The target is the late competence development protein ComFB from Bacillota.

Target sequence: MIKNYMEILVDEVFNELKGSNEICKDIVCKHDIKAIALNNLPPVYFKYNSTDGEKKAFLLDRQRRISVLAKVAEAADLVCSSCTKNSK

Starting minibinder sequence: SLRRYALKLLRRYIREDKKYARALKKILKNSKDKEDKEIIKEIDKRDKKFDKILKNYEKKVNS

Co-folded model of the target and the binder:
């Protein structure tokens, strides 16, 4: 099955960010944060013959993680500021 | 706050990247290979991009 490996990075970075305890952890908020972040990041798919090493290098890329963190944090700020609980 | 926590993580990510970039440039600086010099230029270009990302996020946190 083909998969956007950026989803894996977004999940990993989101898990680091939720250590703040101020992120809305509701399943709808979590879904929306990841969706907004992914829509603002380039998708990454590997061809059938790509090696496990290439996939690991992508997932361990420190420079890419910087860009991912910025996008996930921006998405989290947007979603958490408009959380339904806060609007009432 | 979420913004301050995210800023702390972003600074850590950039600090670690700069350590790796500095070590790699030190290795490539002694190379006579023209391709290695182009890699150094790309490293510097990426460092500027990340500094801009950090500066923009700091403004958001401080506003």
């Amino acid at each position: 099955m083909i998969k956007n490996y950026m989803e894996i990075l977004v999940d990993e970075v989101f898990n680091e960010l939720k250590g703040s305890n101020e992120i809305c952890k509701d399943i709808v908020c979590k879904h929306d944060i990841k969706a907004i972040a992914l829509n603002n990041l380039p998708p990454v798919y590997f061809k059938y013959n790509s090696t496990d090493g290439e996939k690991k290098a992508f997932l361990l890329d420190r420079q890419r993680r910087i860009s991912v963190l910025a996008k996930v944090a921006e998405a989290a700020d947007l979603v958490c500021s408009s959380c339904t609980k806060n609007s009432k | 706050s979420l913004r301050r926590y995210a800023l702390k993580l972003l600074r850590r990510y950039i600090r670690e990247d700069k350590k790796y970039a500095r070590a790699l440039k030190k290795i490539l600086k002694n190379s006579k290979d023209k391709e290695d010099k182009e890699i150094i230029k790309e490293i510097d270009k990426r460092d500027k991009k990340f500094d801009k990302i950090l500066k923009n996020y700091e403004k958001k946190v401080n506003s």

Every structure and binding effect here is a computer prediction, not a measurement.

## Round 1: Y5F

What does removing the hydroxyl from Tyr5, in the binder's first helix, do?

Predicted affinity is essentially unchanged, so the starting design remains the running best. Both rings lie against target Leu17, Gly19 and Ser20, suggesting that the hydroxyl adds little.

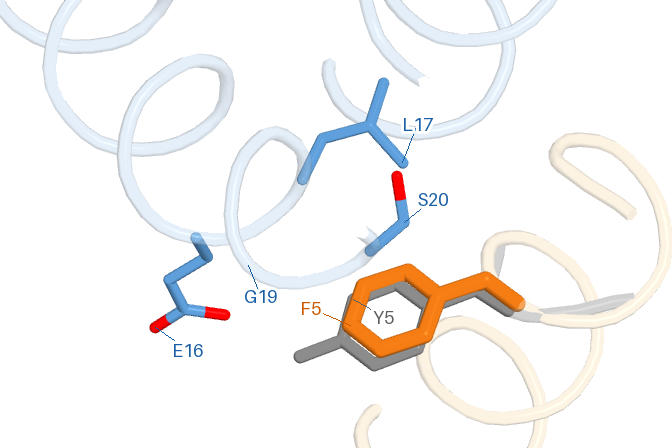
Y5F beside target Leu17, Gly19 and Ser20, with the old side chain gray, the new one orange and target residues blue. Only one of the repeated predictions is pictured each time, with dashes for its possible hydrogen bonds; the discussion ignores those that don't recur across predictions.

## Round 2: S1Y/Y20Q/R46S

How does the binder fare with an N-terminal tyrosine, glutamine in helix 1 and serine in helix 2?

It scores below the running best and is discarded. Previously, binder Ser1 made a backbone hydrogen bond to target Glu22, while Tyr20 and Arg46 touched target Arg62 and Gln63, respectively. The variant cannot be placed reliably, leaving the cause unclear.

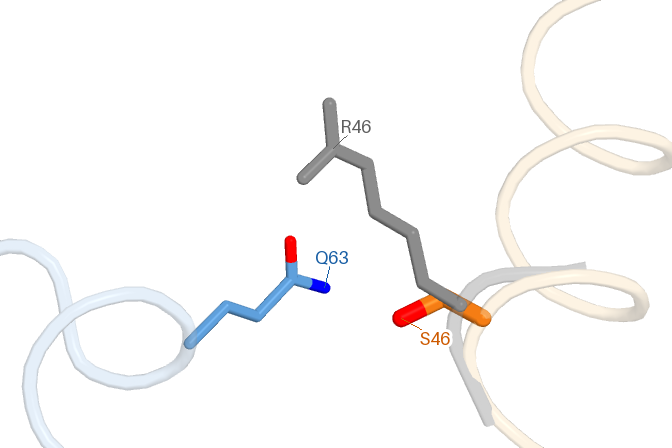
R46S near target Gln63, with the variant overlaid on the earlier design's pose.

## Round 3: K60F

What if phenylalanine replaces lysine near the end of the binder's second helix?

The predicted effect is neutral, and the edit is not kept. Lys60 only grazes target Glu74 and Asp77, whereas Phe60 rests against Asp77. An acidic neighbor may offer the ring little hydrophobic surface.

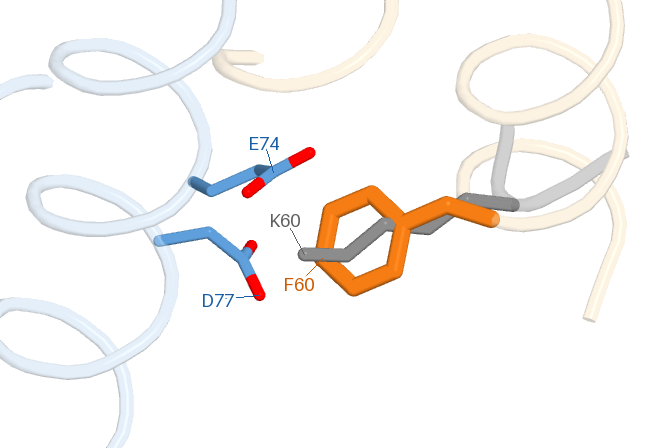
K60F beside target Glu74 and Asp77.

## Round 4: Y13K/D17Q/Y20F

What comes of placing lysine, glutamine and phenylalanine along binder helix 1?

The variant scores level with the running best, which stays. Tyr13's hydrogen bond to target Glu16 becomes a Lys13 salt bridge, with target Ile66 and Leu69 still contacted. Binder Arg12 loses its own bridge to Glu16, so the changes may cancel. Gln17 keeps target Gln63 but loses Ile66, and Phe20 drifts from target Arg62.

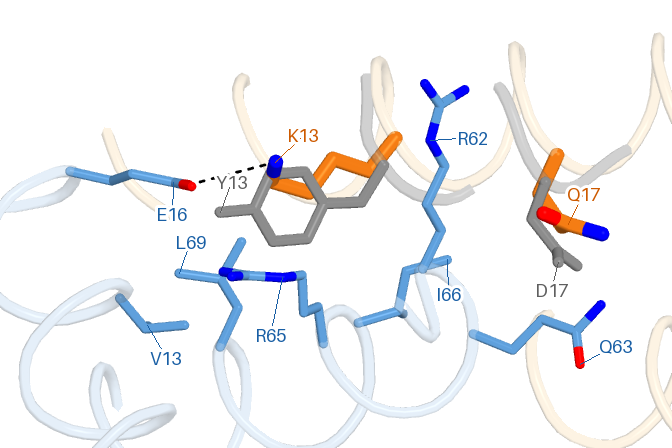
Y13K/D17Q among target Glu16, Gln63, Ile66 and Leu69.

## Round 5: L2S/L10N/K60N

What happens when small polar residues replace two leucines in binder helix 1 and a lysine in helix 2?

Predicted affinity decreases, and the edits are dropped. Leu2 had nestled among target Leu17, Ile23, Ala76 and Cys80, and Leu10 against target Leu69, while Lys60 was peripheral. Lost hydrophobic burial is a plausible cause, though the variant's placement is too uncertain to confirm it.

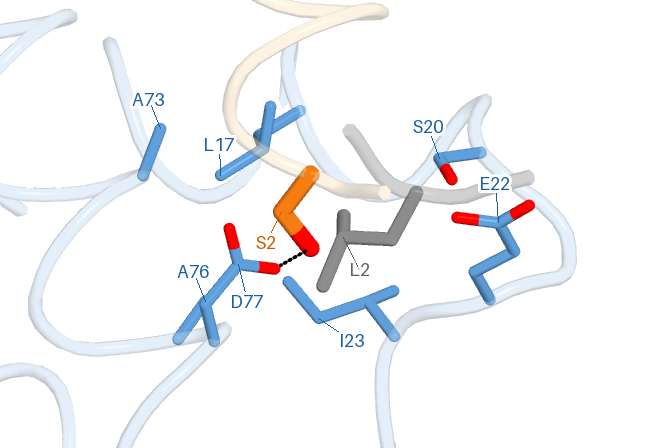
L2S with target Leu17, Glu22, Ile23 and Ala76.

## Round 6: F50S

How does exchanging a ring for serine in binder helix 2 affect the prediction?

The predicted effect is positive, making this the running best. Phe50 leaned on target Gln63 and Ile66. Ser50 instead hydrogen-bonds to Gln63, and binder Ile53 now reaches target Ile66 and Ser67. The small polar side chain probably suits the glutamine's amide and lets the helix settle closer.

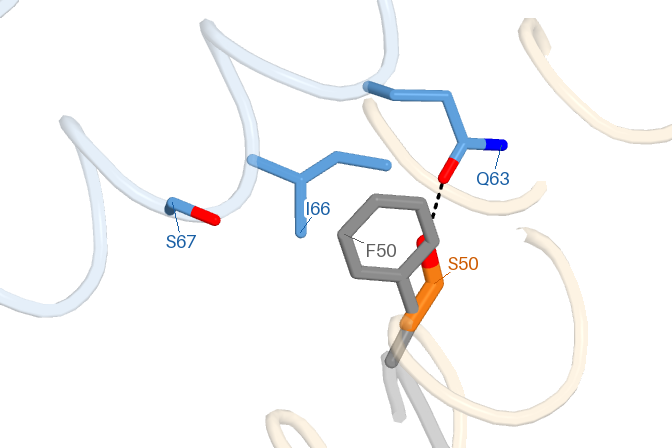
F50S beside target Gln63, Ile66 and Ser67.

## Round 7: L9M/D17L/Y57W

What do methionine and leucine in binder helix 1, plus tryptophan in helix 2, do?

Predicted affinity holds steady, and none is carried forward. Met9 preserves leucine's contacts with target Glu16, Leu17 and Leu69. Binder Leu17 adds target Gln63, and Trp57 adds target Glu74. These gains may be offset by the loss of the binder's N-terminal backbone hydrogen bonds to target Glu22.

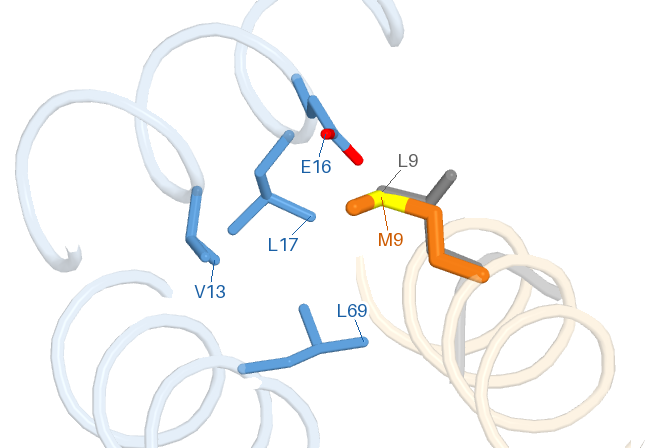
L9M beside target Glu16, Leu17 and Leu69.

## Round 8: Y5A/D17E/I53L

What if binder helix 1 loses a ring and lengthens an acid, while helix 2 swaps isoleucine for leucine?

This is expected to be a weaker binder and is set aside. Ala5 touches target Glu22 instead of the Leu17, Gly19 and Ser20 patch, and binder Leu2 also loses target Leu17. Glu17 gives up target Ile66, and Leu53 gives up target Ser67. Uncovering hydrophobic surface may be responsible, but no edit is isolated.

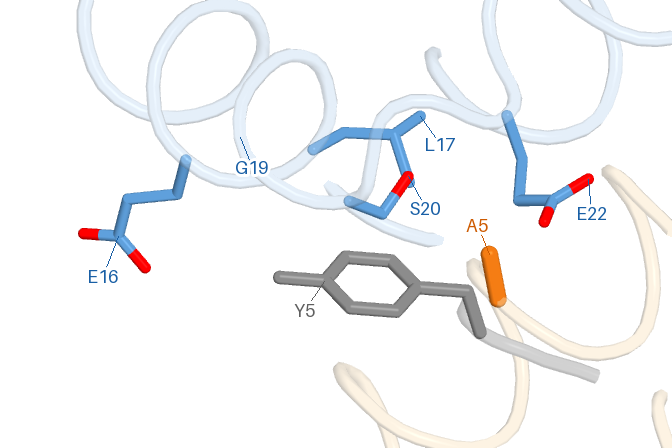
Y5A with target Leu17, Gly19, Ser20 and Glu22.

## Round 9: Y5F/D17A/K60F

How do two earlier phenylalanine edits behave alongside alanine at position 17 of binder helix 1?

Predicted affinity increases, and all three enter the running best. Phe5 retains tyrosine's contacts. Phe60 trades the salt bridge that Lys60 now makes with target Glu74 for packing against Glu74 and Asp77. Ala17 merely brushes target Arg62 and Ile66, which Asp17 contacted.

Y5F and K60F were each neutral on the starting design, so removing a charge beside hydrophobic Ile66 may be what helps. However, the binder now also carries F50S, and the credit remains uncertain.

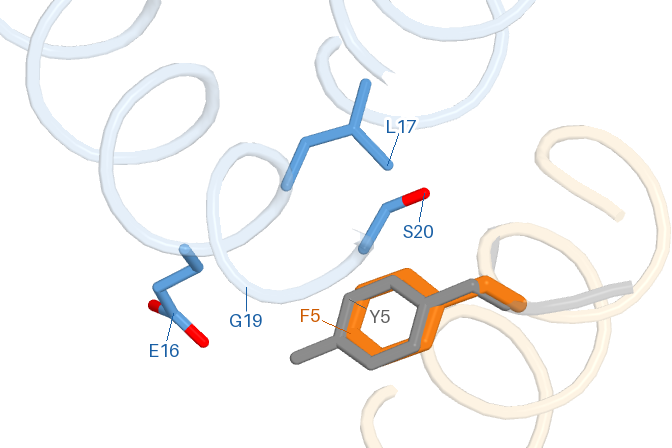
Y5F next to target Leu17, Gly19 and Ser20.

## Round 10: Y20H/R46N/Y57F

What follows from histidine in binder helix 1, with asparagine and phenylalanine in helix 2?

The variant scores above the running best and replaces it. His20 stays against target Arg62. Asn46 still touches target Gln63, giving up arginine's hydrogen bond there and its salt bridge to target Asp61, but also removing a positive charge near target Arg64. Phe57 shifts from target Ala73 and Glu74 to Ala70 and Ala73. Relieved repulsion and a better nonpolar match could both contribute.

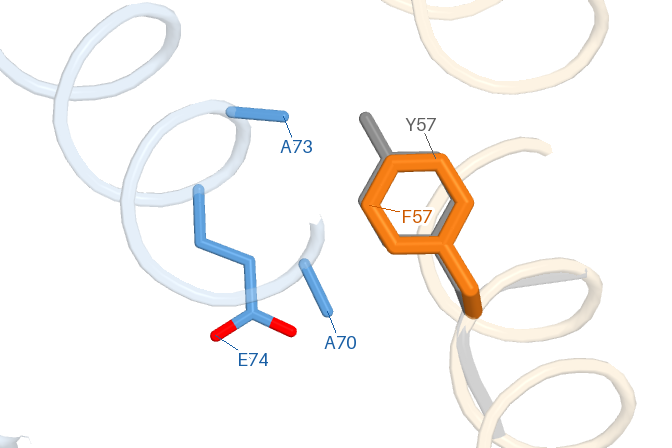
Y57F beside target Ala70, Ala73 and Glu74.

## Round 11: A6G/Y13F/K41A

What is the effect of trimming two side chains in binder helix 1 and one in helix 2?

Predicted binding is about the same, so the running best stands. Phe13 loses tyrosine's hydrogen bond to target Glu16 but keeps Arg65, Ile66 and Leu69, suggesting that the ring matters more than the hydroxyl. Binder position 6 remains marginal, and position 41 makes no lasting contact either way.

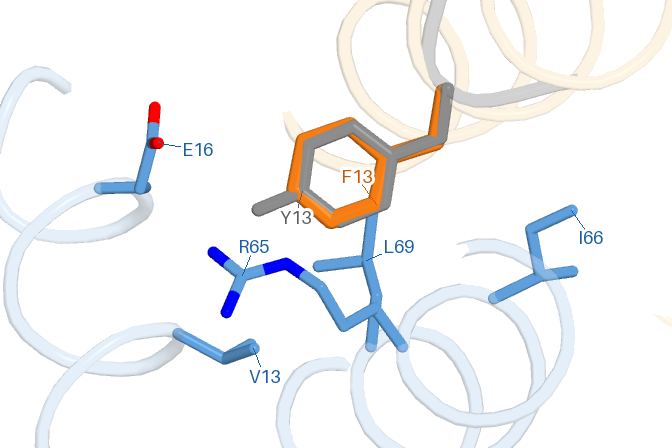
Y13F among target Glu16, Arg65, Ile66 and Leu69.

## Round 12: A6L/E16Y/F60Y

How does the binder respond to extra bulk in helix 1 and a hydroxyl in helix 2?

Predicted affinity decreases sharply, and the variant is rejected. Leu6 presses against target Leu17 and Ala73, which alanine only skimmed, while binder Leu2 loses target Leu17 and Ala76, and binder Leu10 loses target Ile66. The added bulk may wedge helix 1 away. Tyr60 gains hydrogen bonds to target Asp77 and the Glu74 backbone, and binder Tyr16 loses glutamate's faint contact with target Arg62.

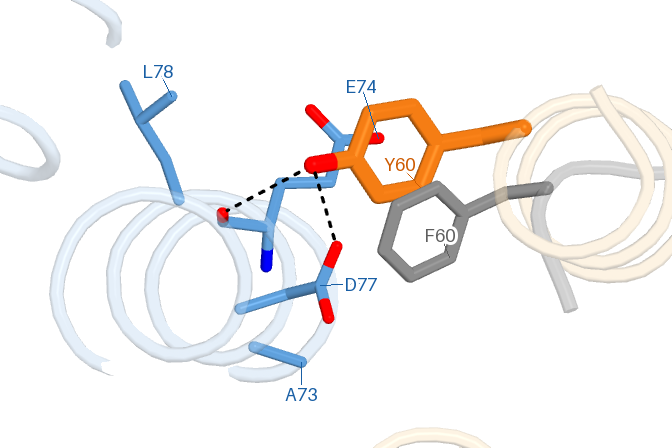
F60Y beside target Glu74 and Asp77.

## Round 13: F5S/L9W/H20W

What if binder helix 1 takes a serine and two tryptophans?

A much weaker binder is expected, and nothing is kept. Ser5 leaves target Leu17 and Ser20 for Asn21, Trp9 leaves target Glu16 and Leu69 for Leu17, and Trp20 stays on target Arg62. Binder Arg12 loses its salt bridge, and Leu2 loses target Leu17. Redistributing bulk probably disturbs how the helix sits.

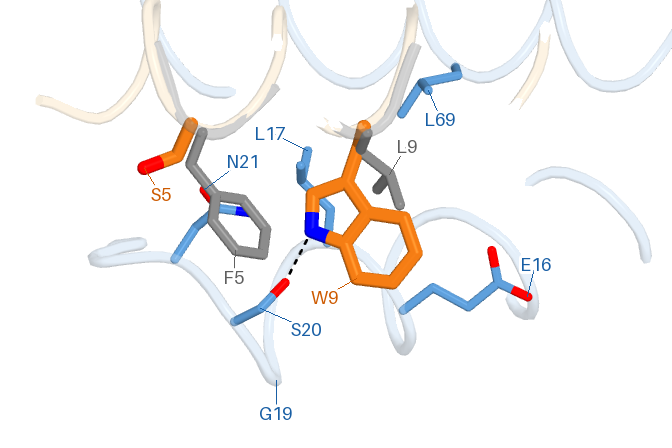
F5S/L9W with target Glu16, Leu17, Ser20, Asn21 and Leu69.

## Round 14: L9A

What does shortening Leu9 in binder helix 1 do on its own?

The predicted effect is negative, so leucine stays. It contacted target Glu16 and Leu69, whereas alanine scarcely reaches Leu69. Binder Leu2 also loses target Leu17, and a new hydrogen bond from His20 to target Arg62 does not compensate. Position 9 appears to need enough nonpolar bulk to fill this space.

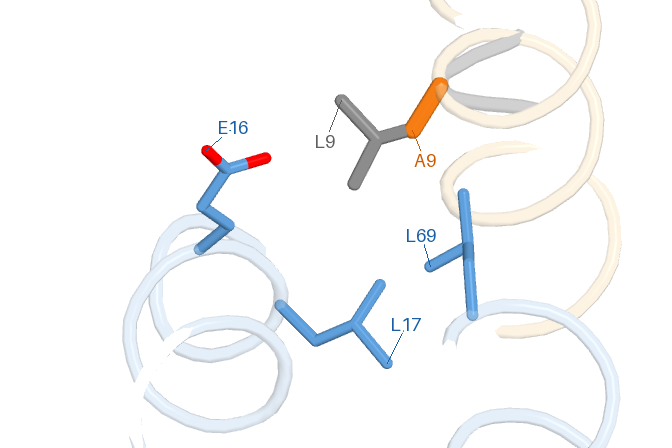
L9A beside target Glu16, Leu17 and Leu69.

## Round 15: A6G

How does glycine alone fare at position 6 of binder helix 1?

It scores about even with the running best and is not adopted. Alanine lightly touches target Leu17, Leu69 and Ala73, and glycine still skims the two leucines. The methyl group seems dispensable.

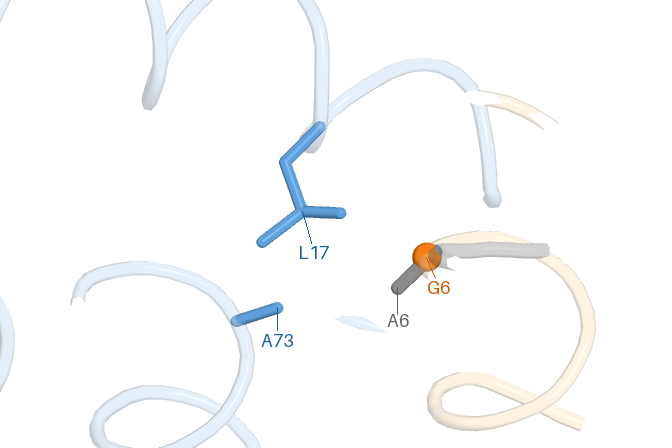
A6G near target Leu17 and Ala73.

## Round 16: L9I/N46D/I53H

What happens with isoleucine in binder helix 1, and aspartate and histidine in helix 2?

The variant scores far below the running best and is dropped. Local contacts do not explain this: Ile9 keeps target Glu16 and Leu69, Asp46 adds a backbone hydrogen bond with target Gln63, and His53 keeps target Ile66 while hydrogen-bonding to Ser67. Farther away, binder Leu2 trades target Leu17 and Ile23 for Cys80, possibly signaling a poorer fit.

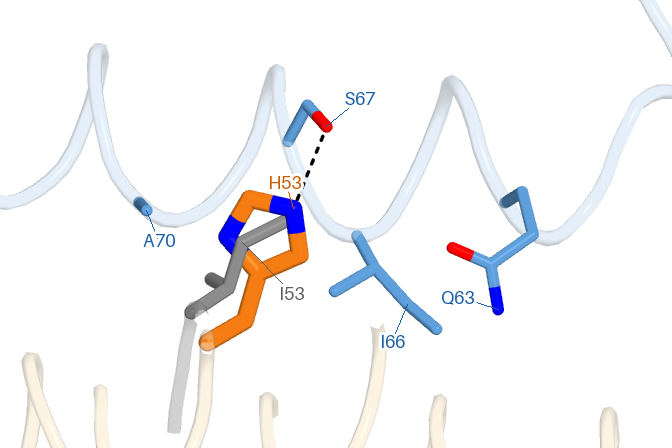
I53H beside target Ile66 and Ser67.

## Round 17: Y13R/H20Y/K49E

What results from arginine and tyrosine in binder helix 1, with a charge reversal in helix 2?

Predicted affinity decreases, leaving the running best in place. Arg13 takes over binder Arg12's salt bridge to target Glu16 but loses tyrosine's packing against target Arg65, Ile66 and Leu69. Lys13 retained the latter two in round 4, which may explain the different outcome. Tyr20 loosens from target Arg62, binder Leu2 loses target Leu17, and position 49 remains peripheral.

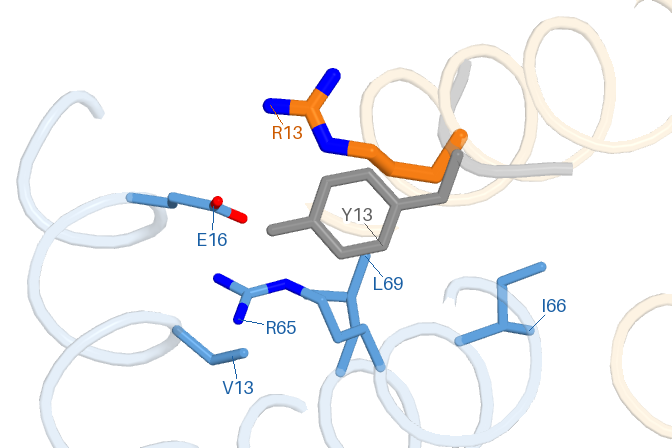
Y13R among target Glu16, Arg65, Ile66 and Leu69.

## What ComFB wants from a binder

The overall best is the round 10 design, carrying Y5F/D17A/Y20H/R46N/F50S/Y57F/K60F. It scores far above the start, with a confidently predicted interface.

Final sequence: SLRRFALKLLRRYIREAKKHARALKKILKNSKDKEDKEIIKEIDKNDKKSDKILKNFEKFVNS

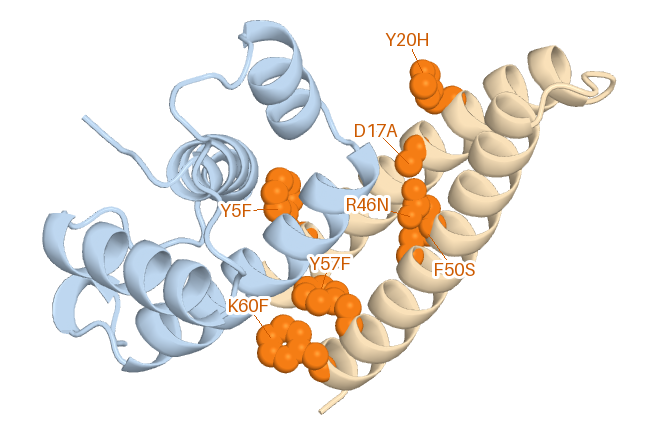
The final complex, with the target pale blue, the binder pale orange and side chains that differ from the start as orange spheres.

The predictions favor a hydrophobic face on binder helix 1: Leu2 and a ring at position 5 over target Leu17, with Leu9, Leu10, Tyr13 and Ile14 covering the target's Ile66 and Leu69 patch. In combined edits, methionine is tolerated at 9, and phenylalanine or lysine at 13. Binder Arg3 and Arg12 supply salt bridges to target Asp77 and Glu16, while Ala17 and His20 meet target Arg62.

On helix 2, they favor small, neutral polar residues at 46 and 50 near target Gln63, and Ile53 against target Ile66 and Ser67. Phenylalanines at 57 and 60 follow the target helix from Ala70 to Asp77. Among the retained edits, only F50S shows a predicted gain alone.

The predictions disfavor alanine at 9 and combinations that shrink positions 2, 5 or 10, or put much larger residues at 6 or 9. Extra hydrogen bonds do not appear to rescue disrupted packing: every lower-scoring variant that can be placed reliably loses the contact between binder Leu2 and target Leu17.